Shaping a minibinder against a YdhR family protein

The target is a YdhR family protein from Bradyrhizobium, or possibly one domain of it.

Target sequence: MITAVVRYKLPPQIDYAACREHFHKIAPDFREVTGLISKHFIWSENGWAGGVYQWERIEDAKAFYTGPWLEGIIQRYGMKPQIDFYEVFAVTDNTRGKIELFKETVASKWL

The site includes a helical stretch (L70, E71, I74 to Y77), two loop segments (L10 to Q13, G78 to P81) and the strand residues K9, W48 and Q82. Facing it is a helical minibinder of 91 residues, our first lead.

Starting binder: GKEEIKEGLRQFSNEDLAEILDANPLDEAEHPELYEPYAEARRAFRRDPNSPEAKQRLRAVLAELAKGPSFIDIYRQALAEVLEERASEAV

Backbone model:
């Protein structure tokens, strides 16, 4: 499992309400993204927004972030997004009452 | 294309552009000869985002980076053009 943290600075014409409205509108489309486990659409009062993604495989994440999504982000926000990848070692899910432990990853495909 | 990207970039202040670029460092492995010149130009721009000299220095490195046909090259060329426009407009 891979976590990707994506951030971009909102241009001045995209305020809190516009950001939330856009995220509400596009969120259903992410149900069809190959290898995506979940996405949190995020906003900060410091003027940055983005998403925290959980991916099954690094290859699925890299294919998504180098595809049409990247052009769309740059066109909408006027900047290259900041993207950081993290290998997930454990998940505590209190909503489901589960703990998942990841003992092995495909570390050779990380790079 | 590039004109839409430039329109978006024009919405940002110089201070915002400096913050954005600070969050997006160049990959040294991909650009070994331009890594240090880009880092120096970015830091100079961050120190004084309204300096015409800092804008032109950063524009010059972006133009060297943006010689390919990729979407990121187009983005870098768009940014270089906005910086040149702003540096040429004495205020």
């Amino acid at each position: 499992m891979i976590t990707a943290v994506v951030r971009y600075k909102l241009p001045p014409q995209i305020d809190y309400a516009a950001c939330r409205e856009h995220f509400h509108k596009i969120a259903p489309d992410f149900r069809e993204v190959t290898g995506l486990i979940s996405k949190h659409f995020i906003w900060s009062e410091n003027g940055w927004a983005g998403g925290v993604y959980q991916w099954e495989r690094i290859e699925d994440a890299k294919a998504f972030y180098t595809g049409p999504w990247l052009e769309g982000i740059i066109q909408r926000y006027g900047m290259k997004p900041q993207i950081d990848f993290y290998e997930v070692f454990a998940v505590t899910d209190n909503t489901r009452g589960k703990i998942e432990l990841f003992k092995e990853t495909v570390a050779s495909k990380w790079l | 294309g590039k004109e839409e990207i430039k329109e978006g970039l024009r919405q940002f202040s110089n201070e915002d552009l400096a913050e954005i670029l600070d969050a997006n460092p160049l990959d040294e492995a991909e650009h070994p000869e331009l890594y240090e010149p880009y880092a120096e130009a970015r830091r100079a721009f961050r120190r004084d985002p309204n300096s015409p000299e800092a804008k032109q220095r950063l524009r010059a490195v972006l133009a060297e980076l943006a010689k390919g046909p990729s979407f990121i090259d187009i983005y870098r060329q768009a940014l270089a053009e906005v910086l040149e426009e702003r540096a040429s407009e004495a205020v």

Every structure and binding effect here is predicted by computer, and none is measured in a laboratory.

Should F12Y, D16N and E19L go forward together into affinity maturation? The binder's F12 rests against target K9, L10, P11 and G78. Its D16 and E19 form salt bridges with K9, and E19 also packs and hydrogen-bonds with target W48.

Result: No; predicted binding collapses, with no dependable pose. Removing both acidic partners of the lysine is a plausible cause, but this design cannot separate the three replacements.

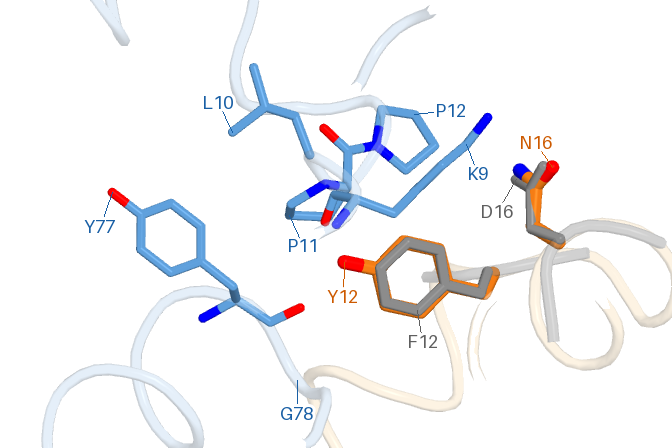
F12Y and D16N overlaid on the earlier pose near target K9, P11 and G78, with old side chains gray, new ones orange and target residues blue. The close-ups each come from a single predicted structure, whose polar contacts are dashed; a bond that most other predictions lack is treated as absent in the text.

Does G1N hurt predicted binding? The binder's first residue only grazes target Q75.

Result: No, modelled binding is essentially unchanged, and the lead stays. Asparagine makes the same faint contact, so this end probably contributes little.

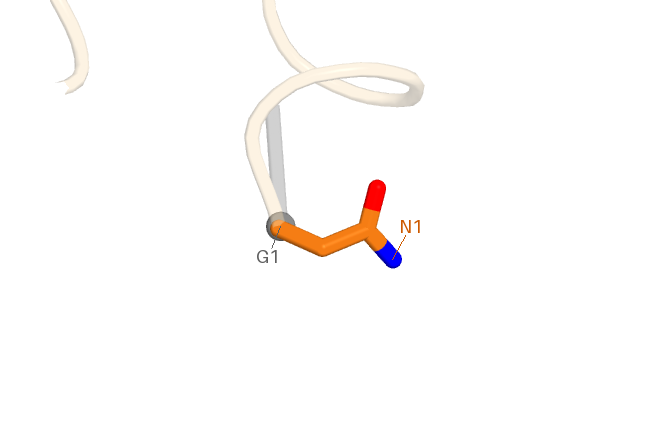
G1N, with no target residue near enough to draw.

How does F12L alone change predicted binding? It replaces the binder's loop ring that lies against target K9 to P11 and G78.

Result: It erodes it severely, and no reliable pose emerges. Leucine is hydrophobic too, but probably cannot cover this surface as a broad, flat ring does.

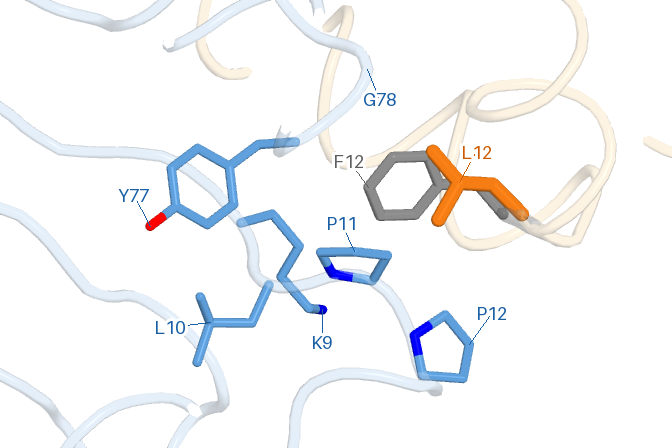
F12L beside target K9, L10, P11 and G78.

Is the Y75D design predicted to bind more strongly or more weakly than the current lead? Y75, in the binder's fifth helix, packs against target I74, M79 and K80.

Result: More weakly, and its placement is uncertain. Despite the nearby lysine, a short, charged side chain is probably a poor neighbour for isoleucine and methionine.

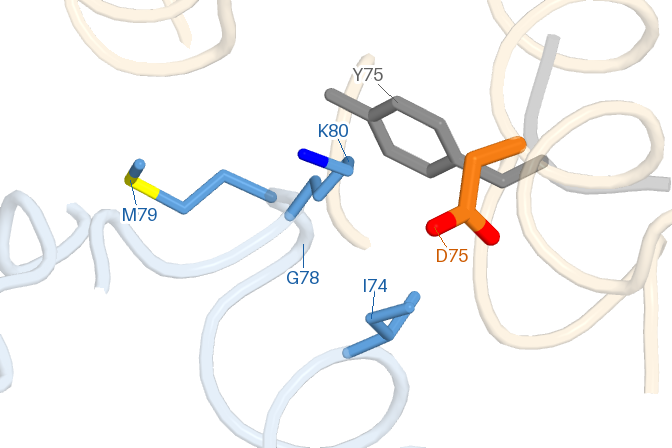
Y75D overlaid on the earlier pose, with target I74, M79 and K80.

Does L9R do anything to predicted binding? L9, in the binder's first helix, just brushes target G78.

Result: Yes, it weakens it greatly, leaving no trustworthy pose. So light a contact does not explain the loss; perhaps there is little room here for a long, charged side chain.

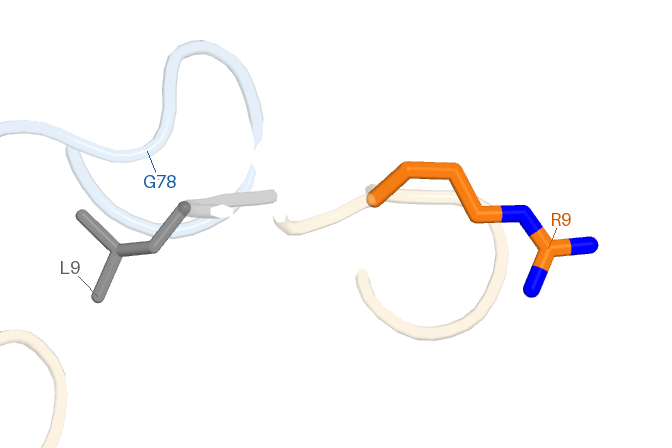
L9R overlaid on the earlier pose, near target G78.

Should E19Y go into affinity maturation? E19, in the binder's second helix, engages both K9 and W48 of the target.

Result: No; it is predicted to undermine binding badly, and the pose is unresolved. Tyrosine could in principle stack on tryptophan, but it cannot form a salt bridge, which suggests that the glutamate's charge matters.

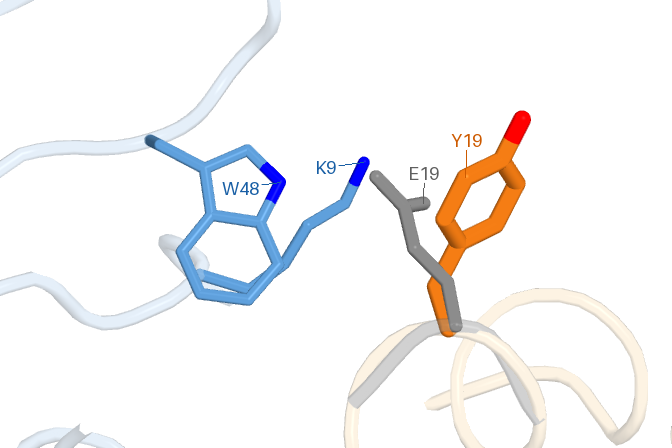
E19Y overlaid on the earlier pose, with target K9 and W48.

Is Q11T expected to hurt binding? The binder's Q11 leans on target Q13.

Result: No, predicted binding is about the same, and Q11 stays. Threonine still reaches Q13, so this contact seems to accept either polar side chain.

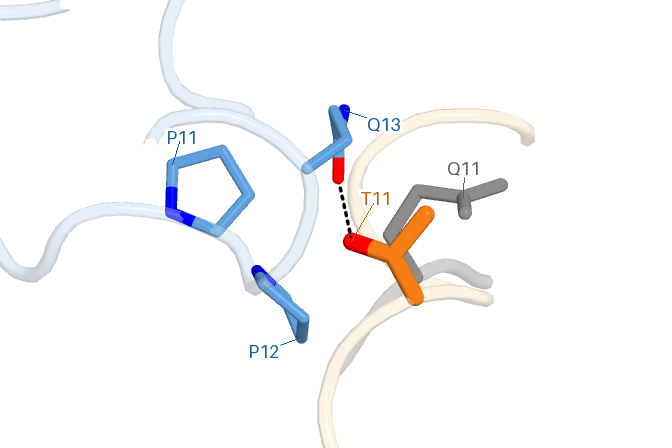
Q11T beside target P11, P12 and Q13.

How does L9V change modelled binding? We return to the binder leucine that skims target G78.

Result: It boosts it, and this design becomes the current lead. Valine touches G78 just as lightly, so the contacts give no explanation. A smaller hydrophobic residue may let the helix settle better, consistent with the loss on arginine.

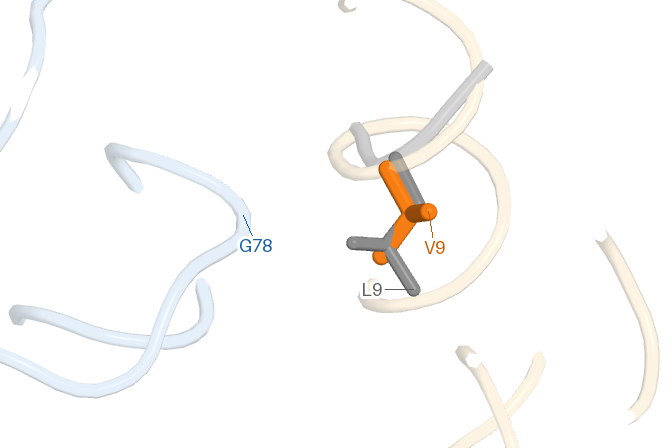
L9V near target G78.

Is the current lead with F12Y alone a stronger or weaker predicted binder? The replacement adds a hydroxyl to the binder ring lying along the target's K9 to P11 stretch.

Result: Weaker, so F12 stays. Tyrosine hydrogen-bonds to the backbone of target K9 and Y77 and packs on Y77, though no longer on L10. Binder D16 also moves from simple contact with K9 to a salt bridge. These gains do not account for the outcome; the hydroxyl may carry a cost in fit or lost water in this setting.

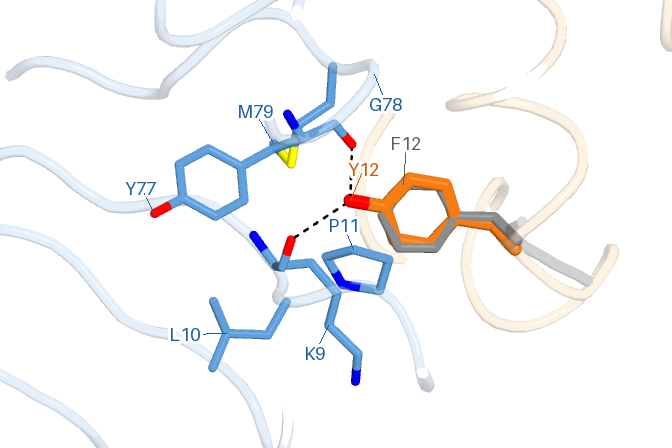
F12Y among target K9, L10, P11, Y77 and G78.

Does Y75Q do anything to computed binding? This is again the binder tyrosine against target I74, M79 and K80.

Result: Yes, it strengthens it, and Y75Q joins L9V in the current lead. Glutamine keeps the packing on I74 and M79 and hydrogen-bonds to the backbone of target G78. Binder F12 shifts from G78 to M79, binder L17 also reaches M79, and D16 forms its salt bridge with target K9. Neutral, unlike aspartate, and slimmer than tyrosine, glutamine may let its neighbours close around the methionine.

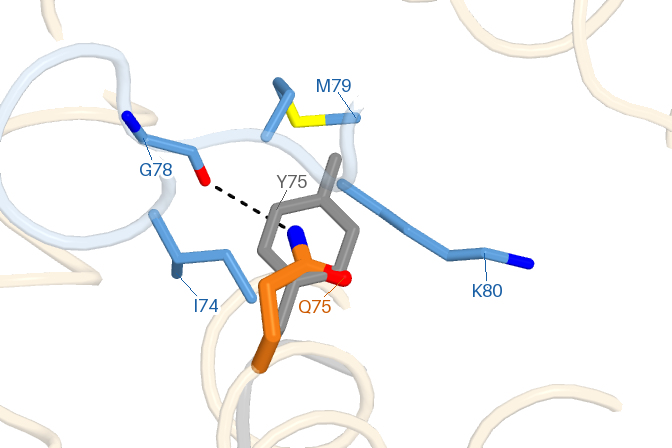
Y75Q with target I74, G78, M79 and K80.

Should I5V, G8E and L17A go into affinity maturation as a set? The binder's I5 packs against target I74, its G8 grazes G78, and its L17 meets M79.

Result: No; predicted binding falls steeply, without a credible pose. Two hydrophobic contacts shrink while a charge arrives near the target's loop, and any of these could be responsible.

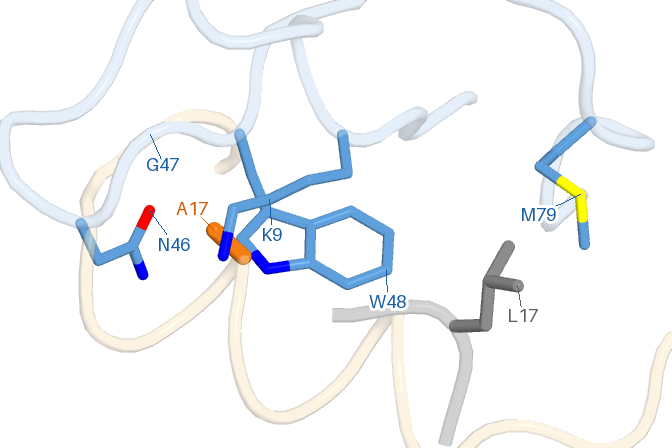
L17A overlaid on the earlier pose, with target K9, W48 and M79.

Do V9Y, F12V and F71Y together hurt predicted binding? On the binder, V9 lightly touches target G78 and M79, F12 covers K9 to P11 and M79, and F71 lies against target E71, I74 and Q75.

Result: Yes, heavily, and the complex cannot be placed with confidence. Bulk at binder position 9 and loss of the ring at 12 both echo earlier losses, though no replacement is isolated here.

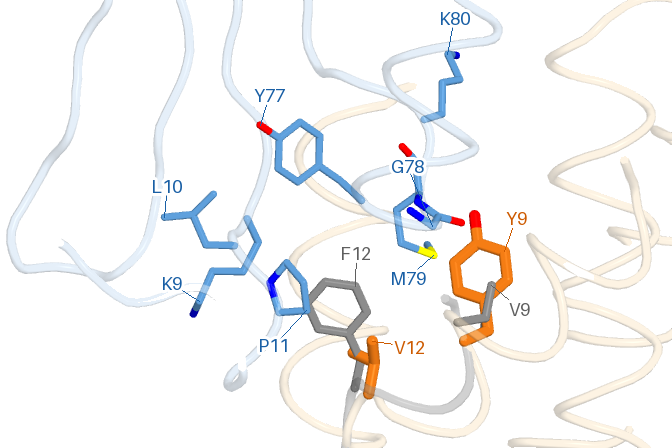
F12V and V9Y overlaid on the earlier pose, near target K9, P11, G78 and M79.

How does F12L change predicted binding in the current lead? The binder's ring now touches target M79 as well as K9, L10 and P11.

Result: It erodes it sharply, again with no settled pose. The same loss in two backgrounds strengthens the inference that this position needs an aromatic ring.

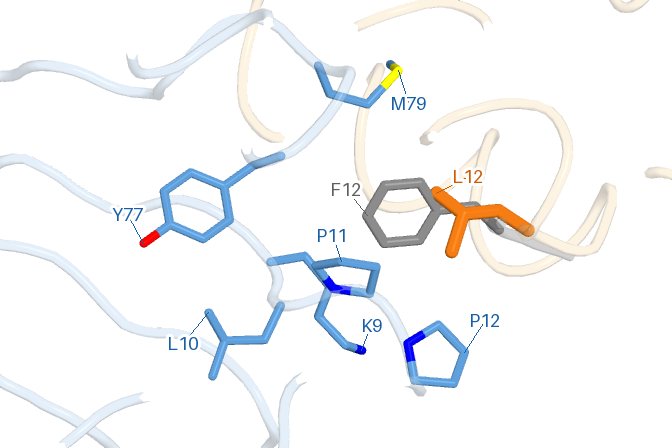
F12L overlaid on the earlier pose, with target K9, P11 and M79.

Is a design with F12Y, E19K and D73R expected to bind more strongly or more weakly than the current lead? Binder F12 has those same contacts, E19 holds target K9 and W48, and D73 has no lasting target contact.

Result: Far more weakly, and no pose is convincing. E19K puts a positive charge where the target's lysine had an acidic partner, so repulsion is a reasonable suspect, though the other replacements may contribute.

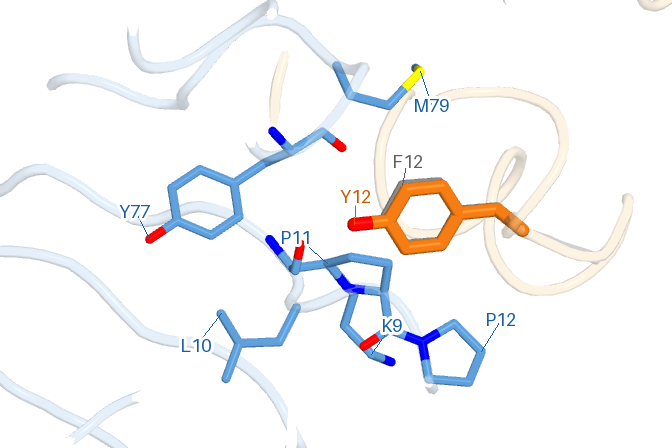
F12Y overlaid on the earlier pose, near target K9, P11 and Y77.

Do F12L, I20V and Q75F do anything to modelled binding? All three binder residues touch target M79. I20 also contacts K9 and W48, while the binder's Q75 meets I74 and bonds to the G78 backbone.

Result: Yes, they weaken it greatly, and the pose is in doubt. F12L does that much alone, so we learn little about the other two.

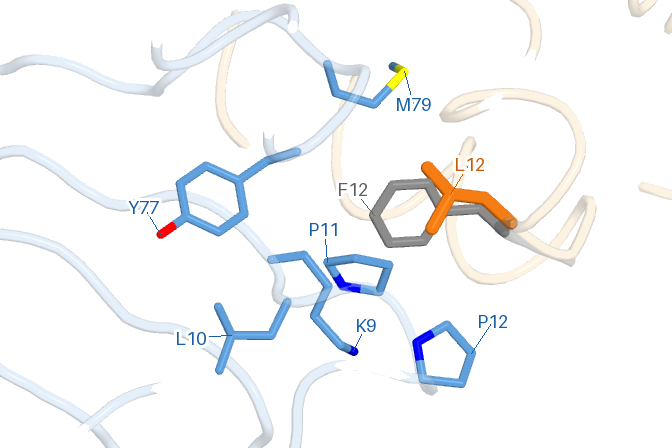
F12L overlaid on the earlier pose, among target K9, L10, P11 and M79.

Should N24F go into affinity maturation? N24, in a binder loop, hydrogen-bonds to the backbone of target K80 and P81 and touches Q82.

Result: No; it is predicted to undermine binding severely, with no reliable placement. A phenyl ring cannot supply those hydrogen bonds and may crowd the target's backbone.

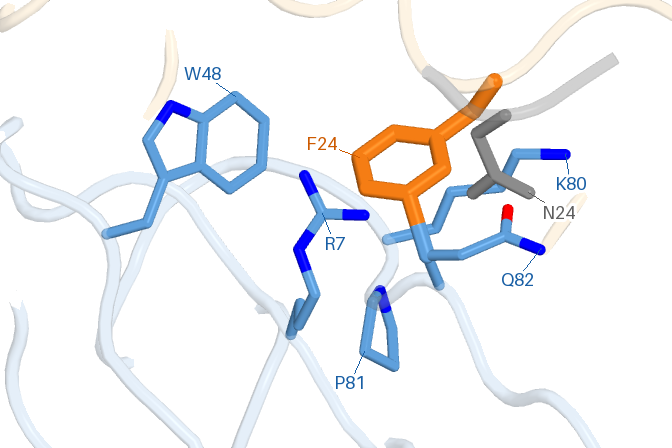
N24F near target W48, K80, P81 and Q82.

Does L17D hurt predicted binding? L17, in the binder's second helix, rests on target M79.

Result: Yes, greatly, and no firm pose remains. Aspartate probably trades a hydrophobic contact for a charge that is costly to bury beside methionine.

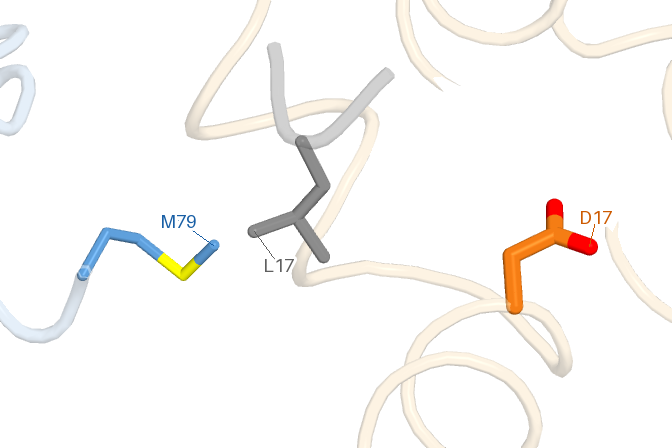
L17D overlaid on the earlier pose, beside target M79.

How do G8I, F12Y and S88R together change predicted binding? The binder's G8 scarcely reaches target G78, F12 lies against K9 to P11 and M79, and S88 makes no steady contact.

Result: They boost it, and all three are kept. Binder I8 packs against target P11, Y77 and G78. Y12 keeps the ring's contacts and hydrogen-bonds to the backbone of K9 and Y77, while R88 stays clear of the target. Binder I5 gains contact with G78 and Q11 with P11, while binder L79 loses touch with target M79. Isoleucine plausibly fills space that glycine left empty, but no single replacement can be credited, especially as F12Y alone weakened predicted binding in an earlier lead.

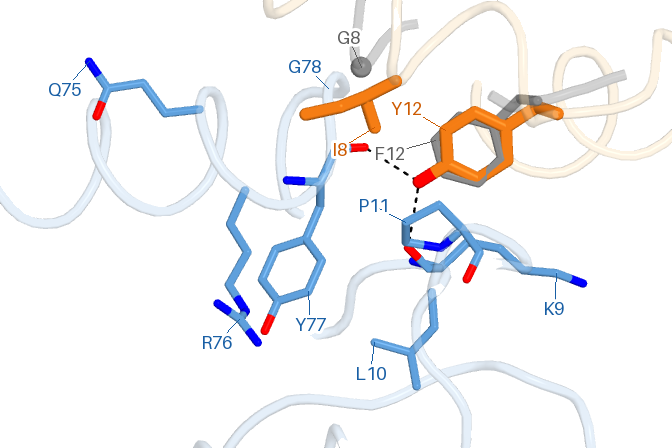
F12Y and G8I with target K9, P11, Y77 and G78.

This last design is the best overall. It carries G8I, L9V, F12Y, Y75Q and S88R, has a confidently modelled interface, and is predicted to bind far better than the starting binder.

Final binder: GKEEIKEIVRQYSNEDLAEILDANPLDEAEHPELYEPYAEARRAFRRDPNSPEAKQRLRAVLAELAKGPSFIDIQRQALAEVLEERAREAV

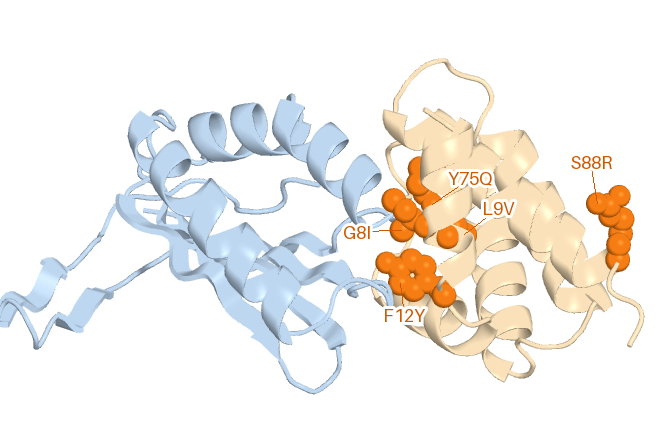
The final complex, target pale blue and binder pale orange, with side chains that differ from the start as orange spheres.

What, then, does this target want? The predictions favor an aromatic ring at binder position 12, against target K9 to P11: phenylalanine, or tyrosine in the company of the final design's other replacements. They favor acidic partners for target K9, with direct evidence for binder E19 and only indirect support for D16. Around target M79 they favor hydrophobic packing, most clearly from binder L17, with I20 and L21 alongside. The target's backbone from G78 to P81 suits neutral amides, supplied by binder N24 and Q75. In the binder's first helix, compact valine is favored at 9 and isoleucine at 8 belongs to the best combination, while positions 1 and 11 tolerate the polar replacements tried.

The predictions argue against leucine at binder position 12, arginine at 9, aspartate at 17 or 75, and an aromatic ring in place of E19 or N24.